# Fitting a nanobody to an acidic patch on a VOC family protein

A surface that mixes carboxylates with exposed hydrocarbon sets a binder two tasks. It has to compensate the charged groups for any water it displaces, and it has to cover the nonpolar parts without crowding them. This site, on a VOC family protein from Actinomycetota, is such a surface, with helices carrying leucine, alanine and glutamate beside acidic loops.

The target sequence: MVSFIKSVTFDCREPLRVAAFWAEALGSNVDEDSTPNRAWVEAAGWGGPSLWFIRVPEGKVAKNRQHFDLRPTSNAAEEVRRLVALGARVIQEGGGLVVMADPEGNEFCVE

The starting nanobody: EVQLVESGGGLVQAGGSLRLSCVASGITIGKHTMAWYRQPPGNERDWVATIVLEVTMYADSVKGRFTVSRDNAKNTLYLQMNSLEPEDTATYYCWDRRSDIWGQGTLVTVSS

Folding the sequences together gives this model.
């Protein structure tokens, strides 16, 4: 018997805001029992893990050593614009990918 | 069984205000993620606003002018539209993410 990844947990300052961002980015739901101190995004139909967001007092101080790679289902430039409207920002472009940050500064790629 | 019915559209002068309502039946919308979209004449459906629990998010074109909210006692989602511009002319739809149900839409026309 082996294990599977049940969830990915992020420490953050504003769990509801960052959970809302990822739920909208991935087309999933924020769990209805979420609170300002603890929120989670249901696993979408893509078979991946759920996402958890736990409030902590400390801020991000260095680049993360893990990140998601998102594959847009449509035009990548349009997806980047959508993600910015949801609260992301662009960090870097080039080489066929866009490096972005979520509302808490967590880096991810769109490719 | 799930049904969303929008209302409150109509003709309004530029600079005016309207409040759209989306009444839900067959579900309790209290904590559902819900959104407003709009389809301008001859164009594709565009995202307007989303409400996720207490978090609201808006398209850049409507930030500061539109407010999404809900009244759980009436099982109703609202869109308050202020400082309307001719570019806001569209059919407005509400959408519930969990059920993936759309309303039939309500037309808003903003005249110069």
């Amino acid at each position: 018997m082996v294990s599977f990844i049940k969830s990915v947990t992020f420490d953050c300052r504003e769990p509801l805001r960052v959970a809302a961002f990822w739920a909208e980015a991935l087309g999933s739901n924020v769990d209805e029992d979420s609170t300002p101190n603890r929120a989670w995004v249901e696993a979408a139909g893509w078979g991946g893990p759920s996402l958890w967001f736990i409030r902590v007092p400390e801020g991000k101080v260095a680049k993360n050593r893990q990140h998601f790679d998102l594959r847009p289902t449509s035009n990548a430039a349009e997806e980047v614009r959508r993600l910015v409207a949801l609260g992301a920002r662009v960090i870097q472009e080039g080489g066929g990918l866009v490096v972005m940050a979520d509302p808490e500064g967590n880096e991810f790629c769109v490719e | 069984e799930v049904q969303l019915v929008e209302s409150g559209g109509g003709l309004v002068q530029a600079g005016g205000s309207l409040r759209l309502s989306c009444v839900a039946s067959g579900i309790t919308i209290g904590k559902h993620t819900m959104a407003w979209y709009r389809q301008p004449p001859g164009n594709e459906r565009d995202w307007v606003a989303t409400i996720v629990l207490e978090v609201t998010m808006y398209a850049d074109s409507v930030k500061g002018r539109f407010t999404v909210s809900r009244d759980n006692a009436k099982n109703t989602l609202y869109l308050q539209m202020n400082s309307l511009e001719p570019e806001d002319t569209a059919t407005y739809y509400c959408w519930d993410r969990r059920s993936d149900i759309w309303g039939q839409g309500t037309l808003v026309t903003v005249s110069s």

Residues are numbered sequentially along each chain, without an antibody numbering scheme. All structures and outcomes here are computed predictions, untested at the bench.

At the start, the binder's CDR2 lies against the target's helices around L16, A20, E24 and L86. CDR1 reaches target E32, and CDR3 forms salt bridges with target E24 and E42. Each mutant is made from the running best and compared with it.

## K31P

Putting proline at binder position 31, in CDR1, makes the design rank far worse. The original lysine rests against target E32 and hydrogen bonds to its backbone, whereas the mutant cannot be placed reliably. Proline has no hydrogen bond donor and restricts the loop's shape, and either could be responsible.

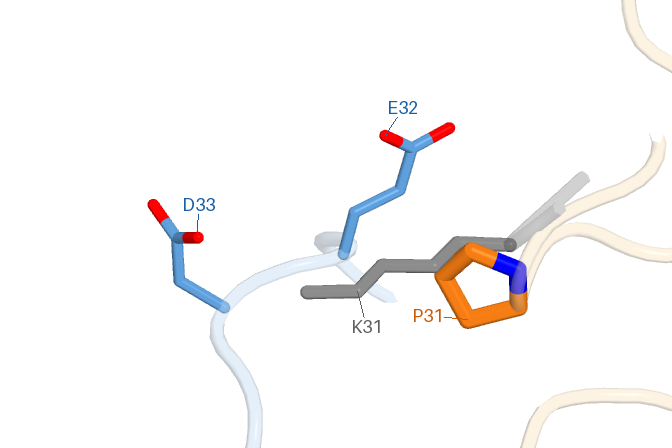
K31P beside target E32 and D33, with the old side chain in gray, the new one in orange and target residues in blue. Here and below, any dashes link polar atoms that lie close in one sampled model; the text follows the consensus of the predictions, so the two can differ.

## K31L + R97P

With K31L + R97P, predicted affinity falls steeply. Binder K31 had met target E32, while R97 in CDR3 had formed a salt bridge with target E24, touched G27 and N29, and hydrogen bonded to the S28 backbone. No dependable complex emerges. Both edits remove a positive charge, and their effects cannot be separated.

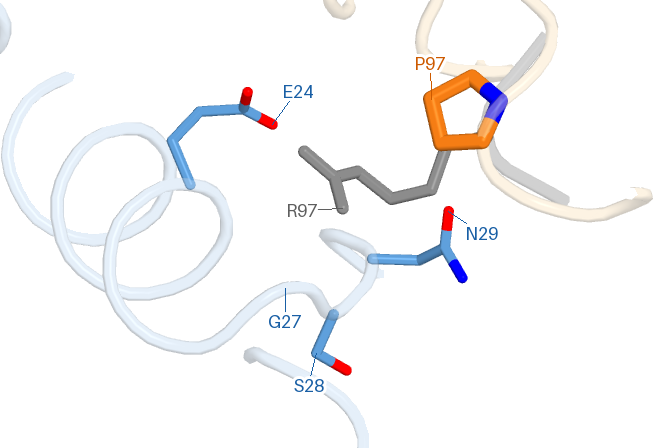
R97P laid onto the earlier design's pose, with target E24, G27, S28 and N29.

## V55A

V55A is expected to be a much weaker binder. The CDR2 valine nestles against target L16, R17 and A20, and with alanine the binding mode becomes uncertain. Losing just two methyl groups probably leaves this helical patch poorly covered.

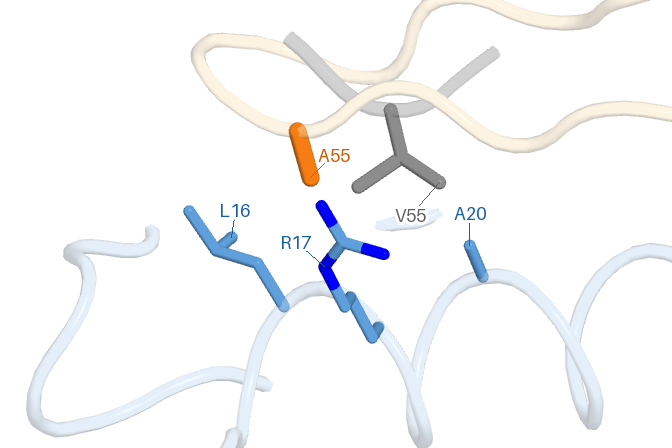
V55A with target L16, R17 and A20.

## T50G

The T50G mutant ranks far worse. Binder T50, in CDR2, sits against target E24, and the glycine version finds no convincing placement. Deleting the side chain may leave a gap beside the glutamate and loosen the binder's own strand.

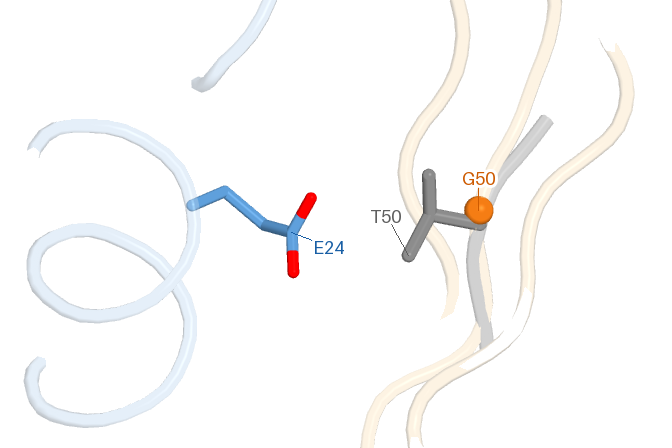
T50G next to target E24.

## K31R

K31R raises predicted affinity and becomes the running best. Arginine keeps the lysine's contact and backbone hydrogen bond with target E32 and adds a hydrogen bond to the backbone of S34. Binder R98 also gains a salt bridge with E32. The guanidinium group offers more donors than lysine's amine, which plausibly suits a loop with exposed carbonyls.

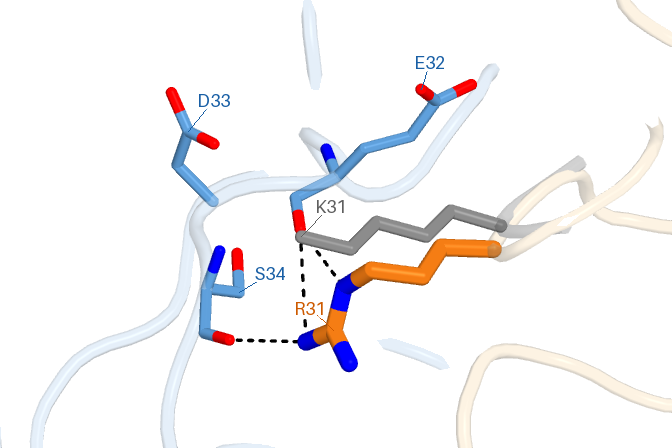
K31R with target E32, D33 and S34.

## T33S + L53F

Together, T33S + L53F rank better, and both are carried forward. In CDR1, T33 only grazed target E24 and N29, while serine hydrogen bonds to E24. In CDR2, L53 made marginal contact, while the larger phenylalanine settles against target L16, V30, E32 and S34.

Elsewhere, binder H32 now touches and hydrogen bonds to target E32, and framework W47 reaches A85. Binder R31 loses its bond to S34, and E54 leaves L16. Both the new polar bond and the fuller nonpolar coverage could help, but this mutant cannot divide the credit.

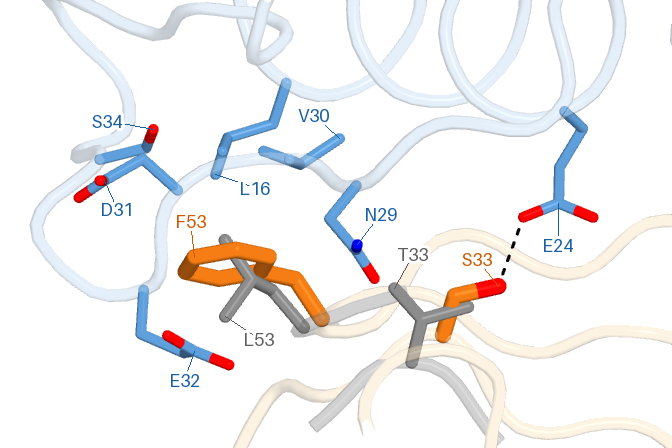
T33S + L53F with target L16, E24, N29, V30, D31, E32 and S34.

## R31K

Reverting with R31K leaves predicted affinity about level, so arginine stays. Lysine only skims target E32, where arginine made close contact and a backbone hydrogen bond. Arginine's earlier advantage may depend on context, since its bond to S34 is already gone and binder H32 now also holds E32.

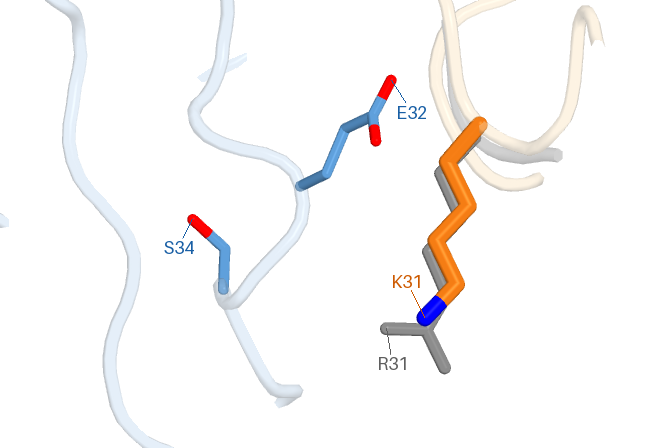
R31K with target E32 and S34.

## T50A

T50A ranks worse than the running best. Alanine scarcely reaches target E24, which threonine contacts closely. As with glycine, a smaller residue seems to leave space unfilled beside the glutamate.

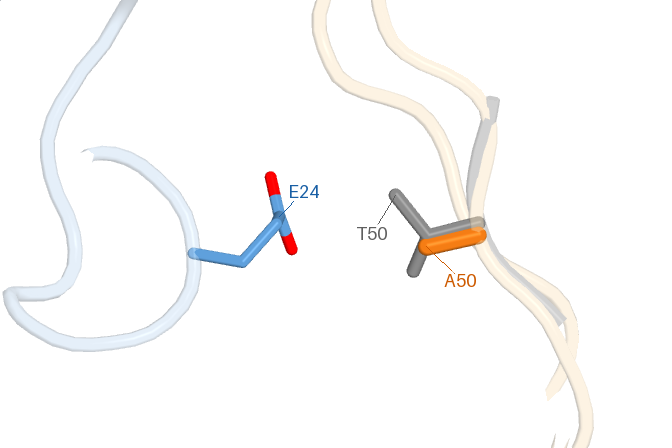
T50A beside target E24.

## R97Y

Predicted affinity drops sharply with R97Y. In the running best, binder R97 pairs with target E24, lies along G27, S28 and N29, and hydrogen bonds to the backbones of G27 and S28. The tyrosine mutant has no trustworthy binding geometry. A neutral ring probably cannot replace a flexible cation that serves both a carboxylate and a stretch of backbone.

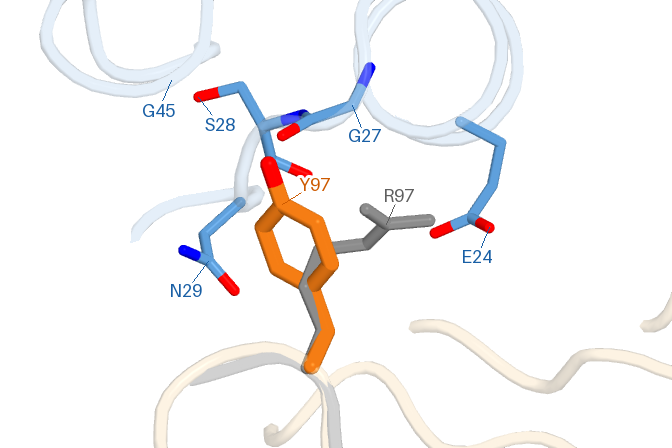
R97Y laid onto the earlier design's pose, with target E24, G27, S28 and N29.

## R98Y

Tyrosine at the next CDR3 position, R98Y, gives what is expected to be a weaker binder. Arginine forms salt bridges with target E32 and E42 and touches N29. Tyrosine only brushes N29 and E32, so the lost charge pairing is the likely cost.

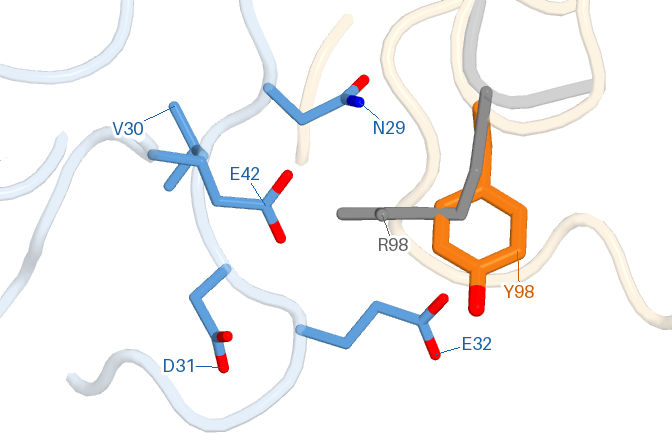
R98Y with target N29, E32 and E42.

## T50R

For T50R, predicted affinity falls a long way. Threonine's contact with target E24 gives way to a complex too uncertain to interpret. A cation beside a glutamate looks attractive, but arginine may be too large here, and binder R97 already pairs with that charge.

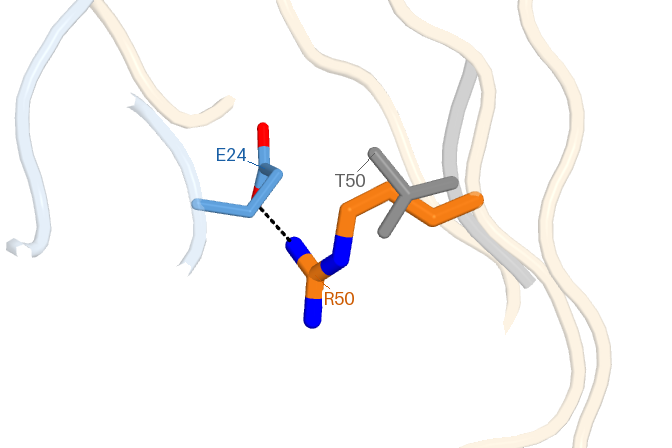
T50R near target E24.

## V52Q

V52Q ranks far worse. The CDR2 valine contacts target A20, E24 and V30. Glutamine gives up A20, touches N29 and V30, and hydrogen bonds to E24 and the V30 backbone. Binder CDR1 gains contacts too, including backbone hydrogen bonds, but H32 loses its close fit with target E32, M57 leaves A20, and R98 leaves N29.

The new hydrogen bonds do not translate into a better rank. One reading is that uncovering A20 and burying a polar amide costs more than they return.

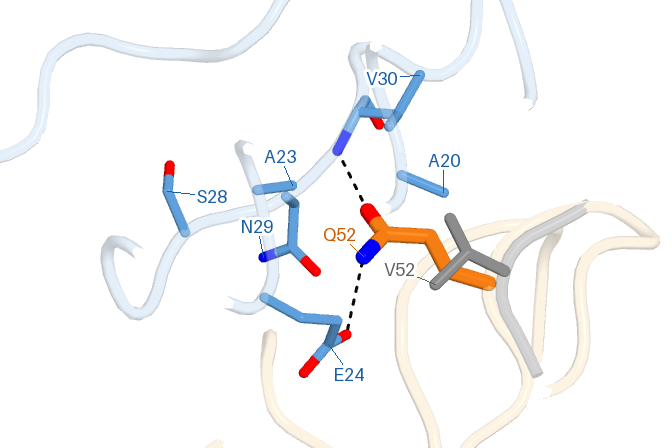
V52Q with target A20, E24, N29 and V30.

## H32Y + A59Y

The pair H32Y + A59Y lowers predicted affinity. In CDR1, tyrosine touches and hydrogen bonds to target E32 just as histidine does. At CDR2 position 59, both alanine and tyrosine sit at the fringe of target A85. The contacts do not explain the decline, and neither edit is isolated.

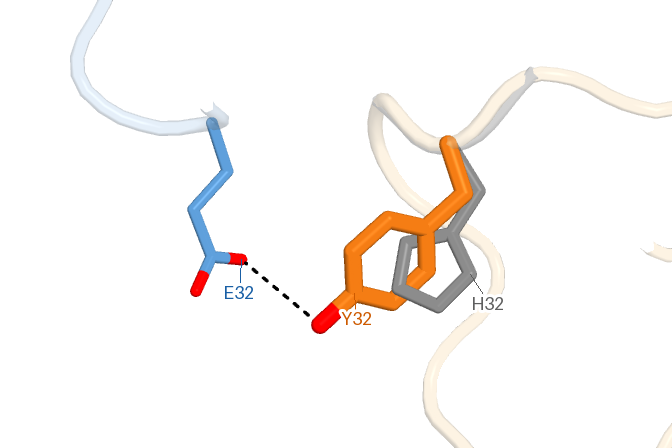
H32Y beside target E32.

## R31Y + S33T

R31Y + S33T is expected to bind much more weakly. Binder Y31 hardly meets target E32 and lacks arginine's backbone hydrogen bond, while T33 lacks serine's bond to E24. CDR1 thus loosens its hold on both glutamates, though each edit's share is unknown.

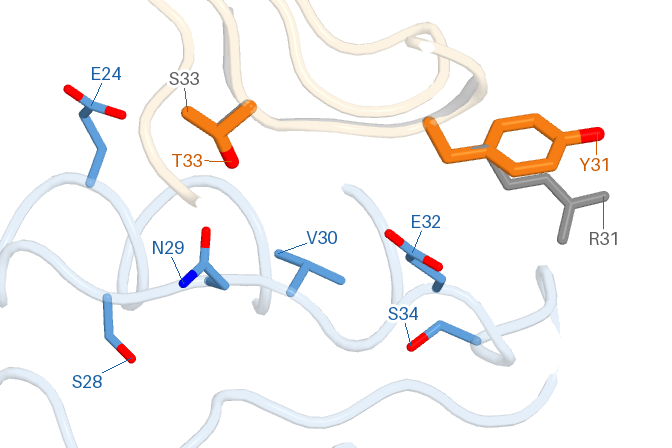
R31Y + S33T with target E24, N29, E32 and S34.

## H32R

With H32R, the design ranks better and takes over as the running best. The binder residue still lies against target E32, but histidine's hydrogen bond becomes a salt bridge. Histidine is mostly uncharged at neutral pH, so arginine's dependable positive charge probably suits this acidic loop better.

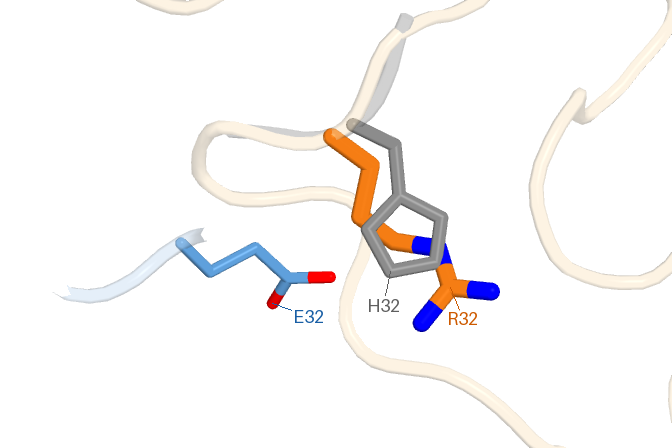
H32R beside target E32.

## T50K

T50K is predicted to be a weaker binder. Threonine by now hydrogen bonds to target E24 as well as touching it. Lysine forms a salt bridge there and reaches L86, but binder R32 loses its close fit against target E32 and M57 loses A20. The long side chain appears to disturb the surrounding interface, in keeping with the arginine result at this position.

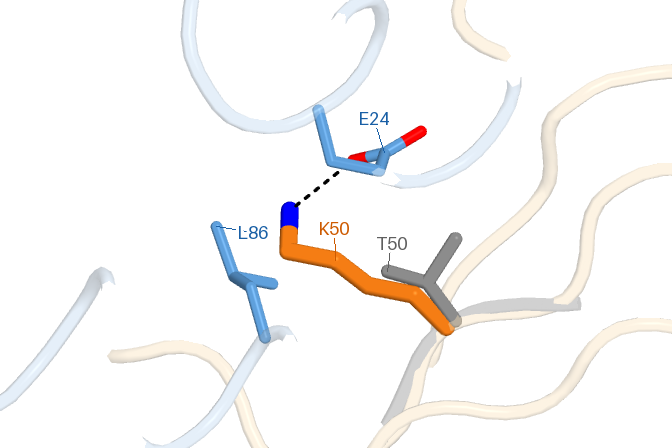
T50K with target E24 and L86.

## R32I

Under R32I, predicted affinity falls heavily. Isoleucine still touches target E32 but cannot form the salt bridge, and binder R97 loses its hydrogen bond to the S28 backbone. Covering a carboxylate with hydrocarbon is probably a poor trade for pairing its charge.

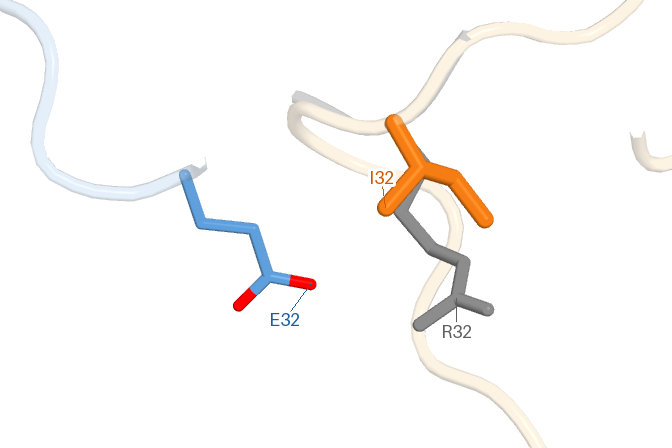
R32I beside target E32.

## The resulting design

The best design overall carries K31R + H32R + T33S + L53F. It ranks far better than the start, and its interface is predicted with confidence.

Its sequence: EVQLVESGGGLVQAGGSLRLSCVASGITIGRRSMAWYRQPPGNERDWVATIVFEVTMYADSVKGRFTVSRDNAKNTLYLQMNSLEPEDTATYYCWDRRSDIWGQGTLVTVSS

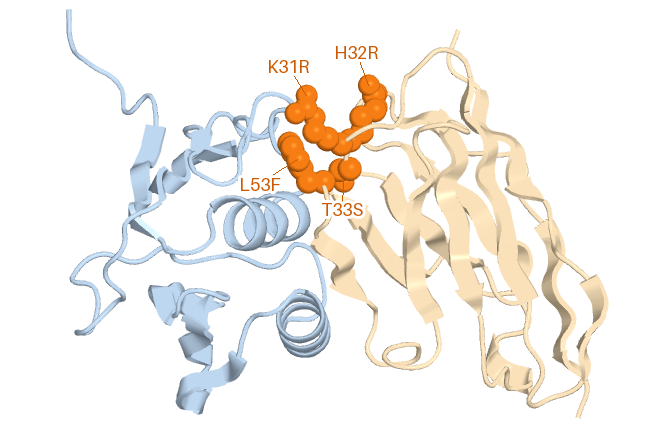
The final complex, with the target in pale blue, the binder in pale orange and side chains that differ from the start as orange spheres.

## What this target wants from a binder

The predictions favor positive charge facing the acidic loops. Binder R32 pairs with target E32, R98 with E32 and E42, and R97 with helical E24 while also gripping the G27 to N29 loop. Isoleucine at 32 and tyrosine at 97 or 98 all lower predicted affinity. Position 31 suits arginine, or lysine in the later background, but not proline.

Along the helices, the predictions favor a close nonpolar fit. Binder V52 and V55 cover the area around target A20, and neither glutamine at 52 nor alanine at 55 is tolerated. M57 and W47 extend that surface toward L86, though neither is varied. F53 spans target L16 and V30, but its benefit is seen only together with S33.

Beside target E24, the favored arrangement has small hydroxyl side chains, S33 and T50. Threonine outranks every replacement tried at 50, whether smaller or longer and charged. Avoid adding a salt bridge or hydrogen bond at the expense of the surrounding fit: both T50K and V52Q gain such bonds and still rank worse.